# Minibinder mutations against glycine cleavage system protein H

The target is glycine cleavage system protein H from Lentisphaerota.

Target sequence: MLEYPPELAYSPAHTWARVDEAQGTAEMGVTEPLSERLDEIHSIDMPREGDEIEMDEMCIHLHLNTNIIHLRAPMSGRVVEINRDVLDNPNLLHVSPYKHWIMRMECDELEELDMMMSAAQYSRHVDA
Starting design, a 64-residue minibinder: NTWNLDEPPGSFADRLIRLRSRFRRARLRAKREAGPGNLERYAELMAPEIEAFRAEFAQILRDQ

A model of the two together, with the target as the first chain:
Amino acid sequence: MLEYPPELAYSPAHTWARVDEAQGTAEMGVTEPLSERLDEIHSIDMPREGDEIEMDEMCIHLHLNTNIIHLRAPMSGRVVEINRDVLDNPNLLHVSPYKHWIMRMECDELEELDMMMSAAQYSRHVDA
Amino acid sequence: NTWNLDEPPGSFADRLIRLRSRFRRARLRAKREAGPGNLERYAELMAPEIEAFRAEFAQILRDQ
């Protein structure tokens, strides 16, 4: 059974956000359904700390055996931290995709949460 | 099979990404029209956009 942590918000592009509404910040990562479909990840391209990212912008690129997978940001914001453990070992996304966040951002517009799916809504989408 | 995050036109993901894009553009227009610090005017401009978004979001989820 695939796991859908209820505290996360889910995008239609299979990225999640963990939002701290009090701080106006978010972490992002990949969902388990996306992670299970990837082969070996040889490298990951991340934005730079300080970059401004728009919701659904293709901002993270996973270099696989035969192709590149482009991840879309779940929300808009400024990148405040990248996860260097994931940068150095992107296959951590296979091990624990909900533990190994990719980047943290200061959110531009918290109301973008209303444009994300709950775990139940996301589960219905991927299990259909 | 390669999993392609760029979904075909009309798919669930395509519809939702397009809706999110339209809403973001509406927000930018409302911010421009209201001008800096005019939160009341901004909220007035965004109220129908939020209502339209919620209706279309619900419809896309129902179609799933």
């Amino acid at each position: 059974m695939l796991e859908y942590p209820p505290e996360l918000a889910y995008s239609p592009a299979h990225t999640w956000a963990r939002v701290d509404e009090a701080q106006g910040t978010a972490e992002m990562g990949v969902t388990e359904p996306l992670s299970e479909r990837l082969d070996e990840i040889h490298s990951i391209d991340m934005p730079r700390e300080g970059d401004e990212i728009e919701m659904d912008e293709m901002c993270i690129h996973l270099h696989l055996n035969t192709n590149i997978i482009h991840l879309r940001a779940p929300m808009s914001g400024r990148v405040v931290e990248i996860n260097r453990d994931v940068l150095d070992n992107p296959n951590l996304l296979h091990v624990s995709p909900y533990k190994h966040w990719i980047m943290r951002m200061e959110c531009d517009e918290l109301e973008e949460l209303d444009m994300m799916m709950s775990a139940a809504q996301y589960s219905r989408h991927v299990d259909a | 099979n390669t999993w392609n995050l760029d979904e075909p036109p009309g798919s669930f993901a395509d519809r939702l990404i397009r809706l999110r894009s339209r809403f973001r553009r509406a927000r930018l227009r409302a911010k421009r029209e209201a001008g800096p610090g005019n939160l009341e005017r901004y909220a007035e401009l965004m109220a129908p956009e939020i209502e339209a978004f919620r209706a279309e979001f619900a419809q896309i989820l129902r179609d799933q």

Everything reported here, the structures as well as the binding, was computed; none of it was measured in an assay.

## Helix 1 beside the target's P12 and D56

The first mutant combined T2→S, R20→M and Y42→R. In the starting design, R20 on helix 1 packed on the target's P12 and M55, formed a salt bridge with D56, and hydrogen-bonded through its side chain to the backbone of P74 and M115. T2 and Y42 had no steady contact. Predicted affinity fell sharply, and the starting design remained the current lead. The model found no reliable placement for this binder, so its new contacts can't be read. Methionine has no charge to offer D56, a likely part of the problem, though three mutations came together.

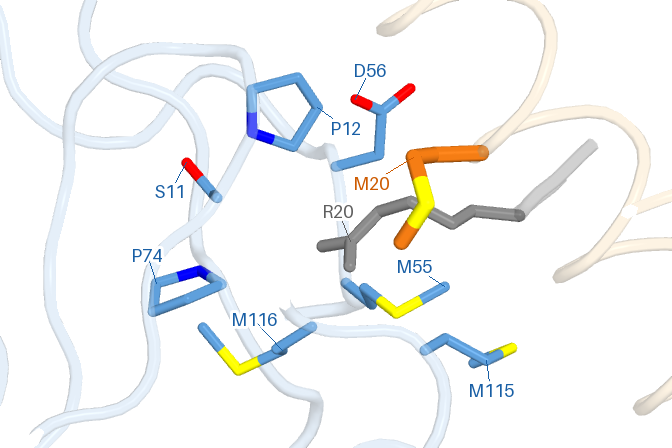
Close-up of R20→M near the target's P12, M55, D56, P74 and M115, with the old side chain gray, the new one orange and the target's residues blue. Each close-up shows one of several predicted models, with close polar atoms joined by dashes; the text counts only contacts that most of the models share.

The next mutant carried F12→W, L16→A and Q64→N. F12 had packed on the target's M117 and H125, and L16 on P12 and M117, while Q64, at the end of the chain, only brushed R124 and H125. Predicted binding was stronger, and this mutant became the current lead. The binder shifted on the target. W12 now reached P12 and H14 as well as M117 and H125, A16 kept only P12, and N64 packed on H125. Elsewhere, I17 gained A13, R24 gained M55, and L61 exchanged its packing on Q121 for a backbone hydrogen bond to H125. Tryptophan's larger aromatic surface may have helped, but the three mutations weren't separated.

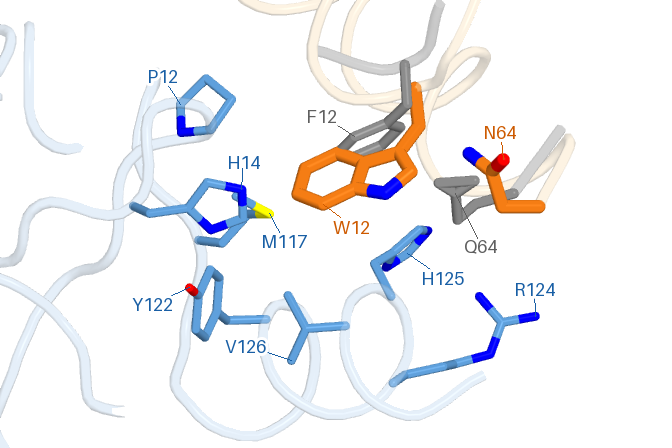
Close-up of F12→W and Q64→N, with the target's P12, H14, M117, R124 and H125.

## Helix 2 against the target's methionines

F57→I was tried alone. F57, on helix 2, packed on three consecutive target methionines, M115, M116 and M117. Computed binding went down by a large margin, and the mutation was dropped. I57 held no steady contact with the target. Nearby, R20 gained packing on M115, but W12 lost H14 and R27 lost a hydrogen bond to S76. Isoleucine is just as greasy as phenylalanine but smaller and without a ring, so it probably covered the methionines poorly.

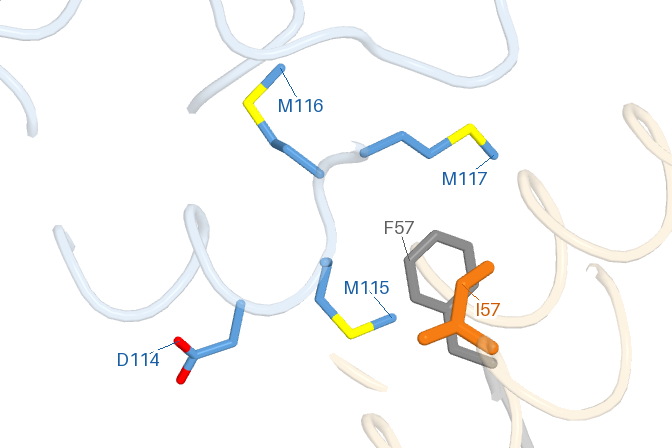
Close-up of F57→I, with the target's D114, M115, M116 and M117.

Another mutant joined N1→Q, R20→Y and F57→Y. N1 had no steady contact; R20 still held the target's D56 and the backbone of P74 and M115; F57 still covered the three methionines. Predicted affinity dropped steeply, and the current lead stayed in place. The binder had no dependable modelled position. Tyrosine at 20 is aromatic but uncharged, so it couldn't replace the salt bridge to D56; how much the change at 57 added is unknown.

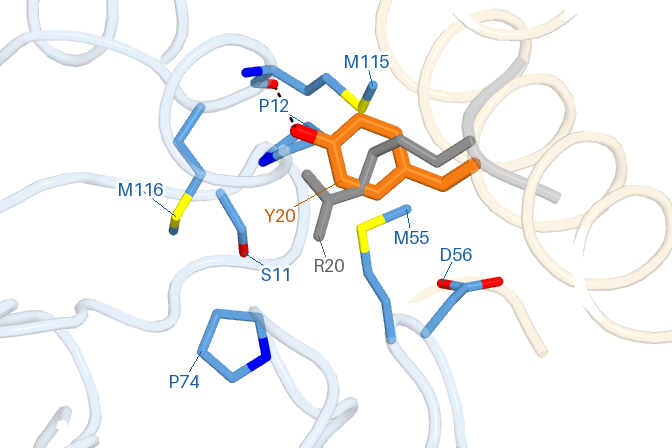
Close-up of R20→Y, with the target's P12, M55, D56, P74 and M115.

## The greasy face of helix 1

Four mutations came next: W12→F, A16→L, I17→F and L61→M. The first two restored residues of the starting design. W12 had packed on the target's P12, H14, M117 and H125, A16 on P12, and I17 on P12, A13 and R72. L61, on helix 2, touched M117 and H125, with its backbone bonded to H125. Computed binding went up, and all four mutations were carried forward. F12 kept M117 and H125, L16 regained M117 beside P12, F17 added D56 to its earlier contacts, and M61 packed on M117 and Q121. L19 now met M115, and F23 met E111 and E112, while R27 lost its links to S76 and E112. The larger side chains at 16 and 17 plausibly filled more space, though no single mutation can take the credit.

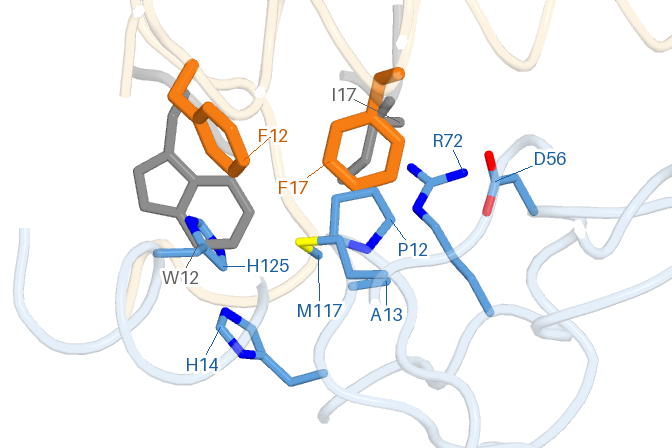
Close-up of I17→F and W12→F, with the target's P12, A13, D56, R72, M117 and H125.

On that lead, L5→M, F17→Y, F57→L and N64→K were combined. L5 merely grazed the target's M58. F17 packed on P12, A13, D56 and R72, F57 covered M115, M116 and M117, and N64 made a backbone hydrogen bond to R124. Predicted binding was weaker, and the lead was kept. M5 touched nothing steadily, Y17 held only P12 and D56, and L57 held D114 and M115. R27 lost its contact with E111, and M61 lost M117, although L16 and R20 gained M115 and F23 gained M55. K64 sat near R124, where two positive charges would be expected to repel, but that is only one of four changes.

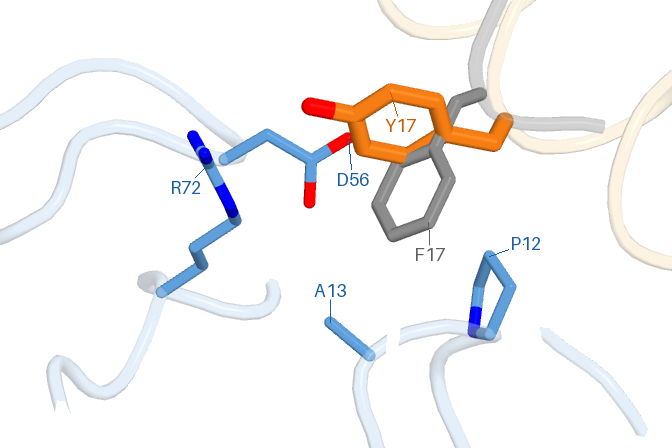
Close-up of F17→Y, with the target's P12, A13, D56 and R72.

T2→E, L16→I and R54→V were then made together. T2 had no steady contact, L16 packed on the target's P12 and M117, and R54 on helix 2 packed on D114 and formed a salt bridge with it. Predicted affinity fell a long way, and none of the three was kept. No trustworthy placement emerged. Valine can't carry the charge that paired with D114, which may have contributed, but the mutations at 2 and 16 can't be excluded.

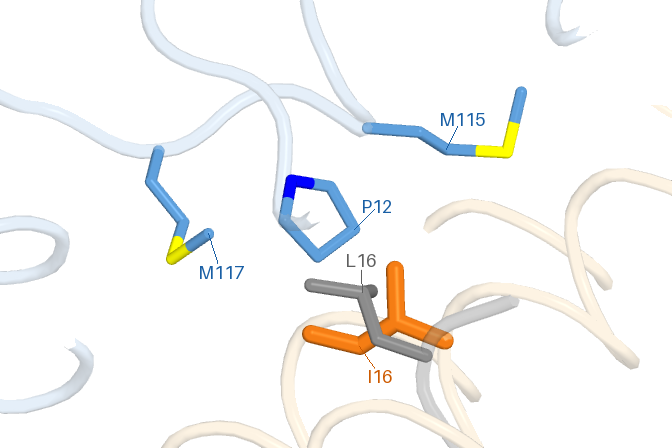
Close-up of L16→I, with the target's P12, M115 and M117.

## The N-terminal loop and the middle of helix 1

The following mutant held N1→S, L19→F, R20→P and K31→Y. N1 lightly touched the target's I69, L19 packed on M115, and K31 skirted D108 and E109. R20 kept its salt bridge with D56 and its hydrogen bonds to the backbone of P74 and M115. Computed binding went down heavily, leaving the lead unchanged. The binder settled in a different pose, in which P20 only grazed M115 and the other three new residues had no steady contact. Proline is uncharged and tends to disrupt helices, a plausible though unisolated cause.

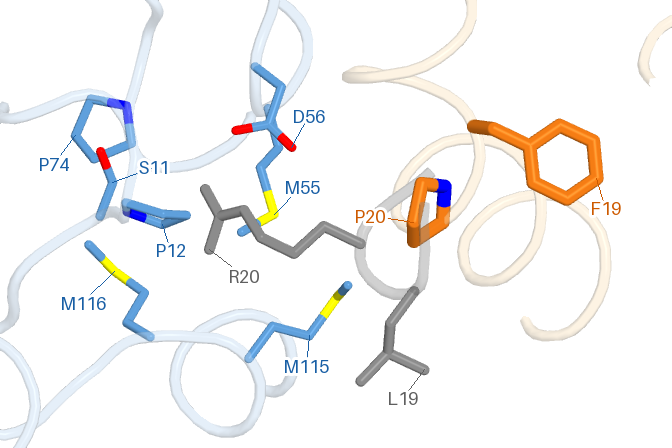
Close-up of R20→P and L19→F, with the target's P12, M55, D56, P74 and M115.

W3→Y, L19→F, R24→I and Y42→H were next. W3, in the loop before helix 1, packed on the target's H14, L34 and R37; L19 packed on M115; R24 had a salt bridge with E54; Y42 lightly touched E109 and E111. Predicted affinity was essentially unchanged, and the lead wasn't replaced. Y3 packed on R37 and N67, F19 kept M115, I24 packed on E54 and M55, and H42 stayed close only to E109. R27 exchanged its salt bridges with E109 and E111 for one with E112 and a hydrogen bond to S76, while I50 gained E111. Gains and losses may have roughly cancelled.

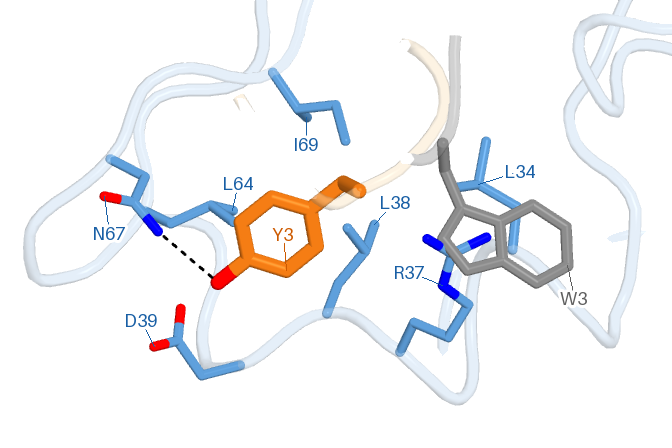
Close-up of W3→Y, with the target's L34, R37, N67 and I69.

R20→S followed as a single mutation. The arginine's contacts were those already described: packing on the target's P12 and M55, the salt bridge with D56, and the backbone of P74 and M115. Predicted binding was far weaker, and R20 stayed. The model couldn't place the mutant reliably. With nothing else changed, the loss belongs to this position: serine is short and neutral, so it probably could neither reach as far nor pair with D56.

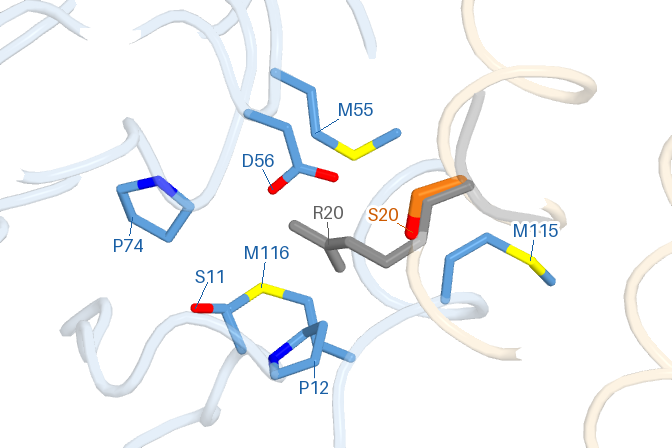
Close-up of R20→S, laid onto the earlier design's pose, with the target's P12, M55, D56, P74 and M115.

The next combination was W3→M, N4→M, R20→W and F57→Y. W3 covered the target's H14, L34 and R37, N4 hydrogen-bonded through its side chain to the backbone of H70, R20 held D56, and F57 lay on the three methionines. Predicted affinity collapsed, and the lead stood. Once more there was no usable pose. Tryptophan is large but lacks arginine's charge, so size alone would not be expected to satisfy D56; the other mutations may also have hurt.

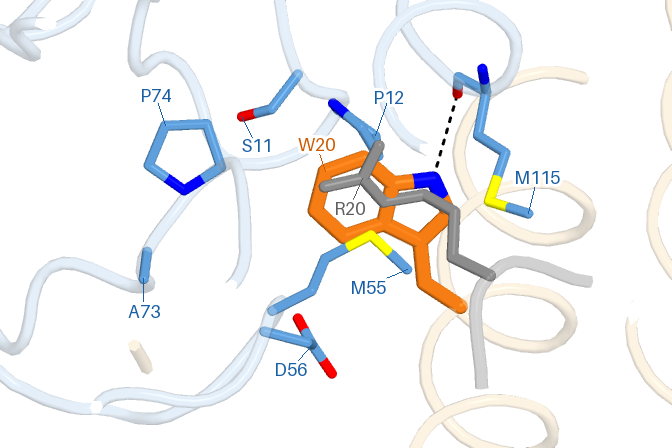
Close-up of R20→W, with the target's P12, M55, D56, P74 and M115.

R20→K, F23→L and R54→T came together. R20 held the target's D56, F23 packed on E111, E112 and M115, and R54 paired with D114. Computed binding went down severely, and the mutant was set aside. The binder moved to another pose, where none of the three new residues had a steady contact. Lysine keeps the positive charge, so charge at 20 was not enough to hold this combination in place, but the other two losses cloud the reading.

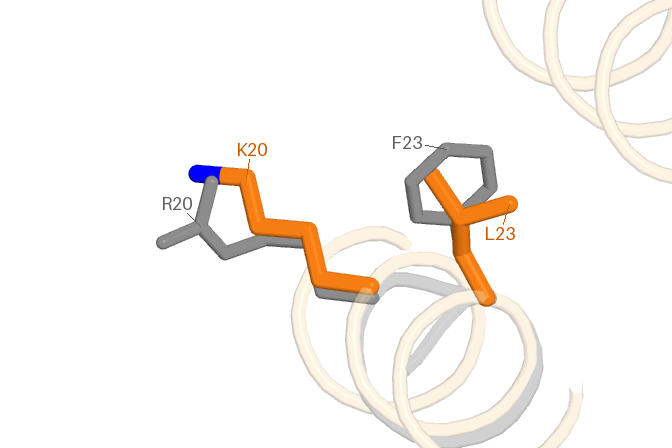
R20→K and F23→L, with the old binder laid onto the new pose and no target residue close enough to be drawn.

W3→Y, L5→E, R20→N and N64→W were then combined. W3 packed on the target's H14, L34 and R37, L5 just reached M58, R20 paired with D56, and N64 bonded to R124 through its backbone. Predicted binding was much weaker, and the lead carried on. The modelled position was again unreliable. Asparagine is polar but neutral, so the salt bridge to D56 would be lost; the shares of the other mutations are unknown.

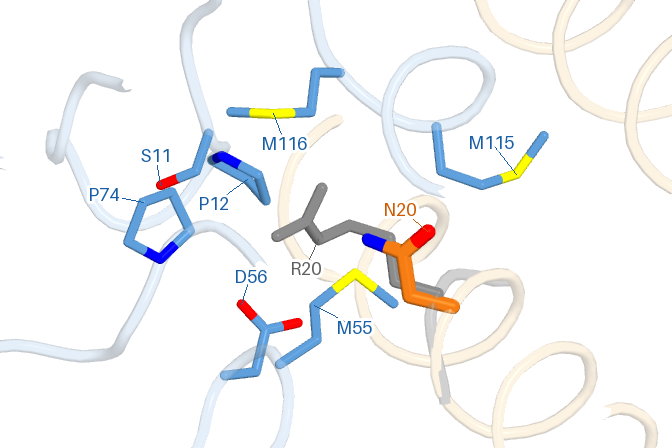
Close-up of R20→N, laid onto the earlier design's pose, with the target's P12, M55, D56, P74 and M115.

N4→M was tested alone, removing the side chain that hydrogen-bonded to the backbone of the target's H70. Predicted affinity hardly moved, and N4 was retained. M4 found no steady contact of its own. That one polar contact, at the edge of the interface, probably contributed little.

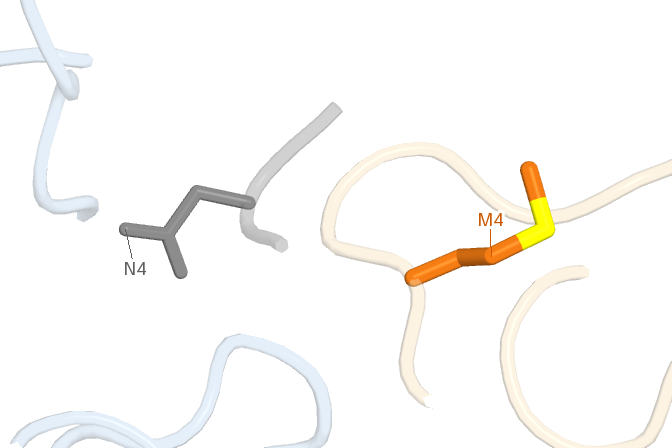
N4→M, with the old binder laid onto the new pose and no target residue close enough to be drawn.

## The acidic edge at E109, E111 and E112

R27→Q was also a single mutation. R27, on helix 1, packed on the target's E109 and E111 and formed salt bridges with both. Predicted affinity rose, and Q27 entered the current lead. The glutamine hydrogen-bonded to E111 and packed on E112. R24 let go of E54 but gained a salt bridge with D108 and a hydrogen bond to S76, and W3 gained V126. The gain is surprising given the two lost salt bridges; R24's new pairing may have made up for them, but the contacts don't settle it.

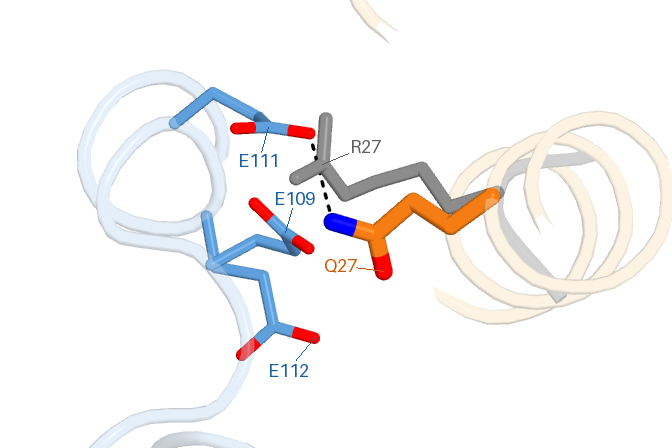
Close-up of R27→Q, with the target's E109, E111 and E112.

## Both helices at M115 to M117

F57→L was made alone on the new lead, where F57 packed on the target's M115, M116 and M117. Predicted binding was weaker, and the phenylalanine was kept. The binder took a different pose, and L57 had no steady contact. Like isoleucine, leucine is greasy but has no aromatic ring, which the methionines seem to favor.

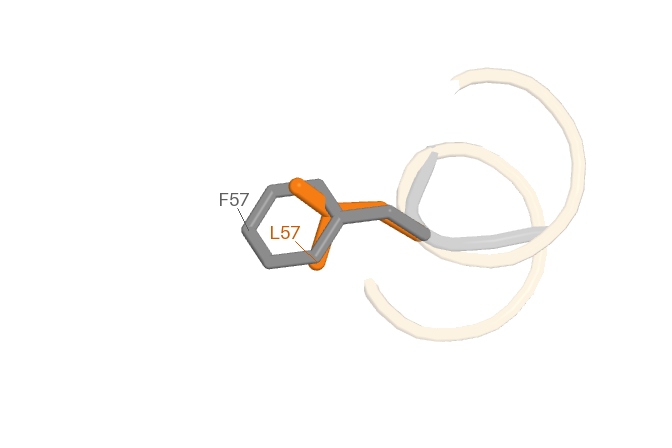
F57→L, with the old binder laid onto the new pose and no target residue close enough to be drawn.

F12→Y, R20→A and L28→E were combined. F12 packed on the target's M117 and H125, R20 held D56 and the backbone of P74 and M115, and L28 barely met E54. Computed binding went down, and the lead was unchanged. In another altered pose, Y12 and A20 had no steady contact, while E28 packed on M115. Alanine removes both the reach and the charge of R20, a likely contributor among three changes.

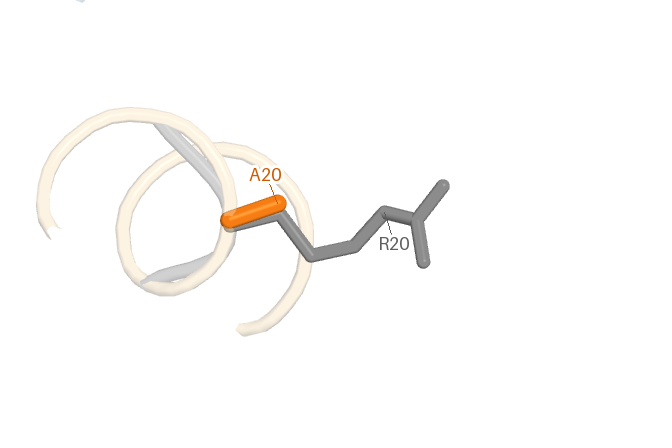
R20→A, with the old binder laid onto the new pose and no target residue close enough to be drawn.

## The assembled complex

The best design overall was the R27→Q mutant. It differs from the start by I17→F, R27→Q, L61→M and Q64→N, and its predicted affinity is far higher.

Final design: NTWNLDEPPGSFADRLFRLRSRFRRAQLRAKREAGPGNLERYAELMAPEIEAFRAEFAQIMRDN

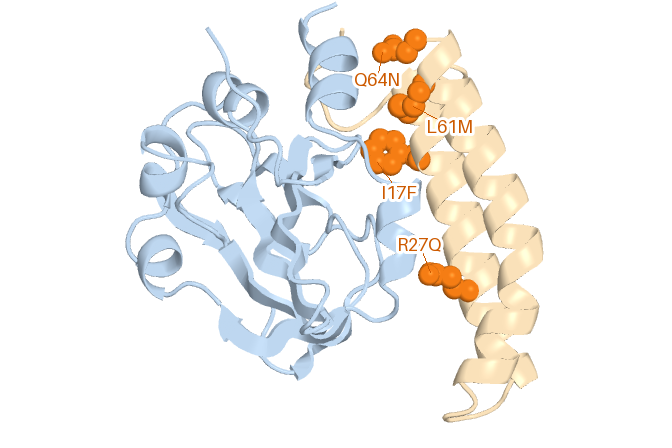
The whole final complex, with the target pale blue, the binder pale orange, and the side chains that differ from the start as orange spheres.

## What this target wants from a binder

The predictions favor an arginine at binder position 20, facing the target's D56 and the backbone of P74 and M115. Every replacement there came with a loss, although only serine was tested alone. Lysine failed too, in company, so a positive charge by itself may not be enough.

Position 57 calls for phenylalanine against M115, M116 and M117. Isoleucine and leucine each failed alone; tyrosine failed only in combinations that also changed R20.

Along helix 1, greasy side chains at 12, 16 and 17 suit P12, A13 and M117. Phenylalanine at 17 arrived in a stronger group, and tyrosine there in a weaker one. Position 12 appeared as either phenylalanine or tryptophan in improved designs.

Near the acidic edge, glutamine at 27 was favored over arginine, so more positive charge isn't always better. R54 opposite D114 is worth keeping, though its replacements were never isolated. The loop is more forgiving: N4→M changed little, and W3→Y was tolerated in one combination.

The changes to avoid are losing the arginine at 20 or the aromatic ring at 57 and, more tentatively, placing a positive charge beside the target's R124.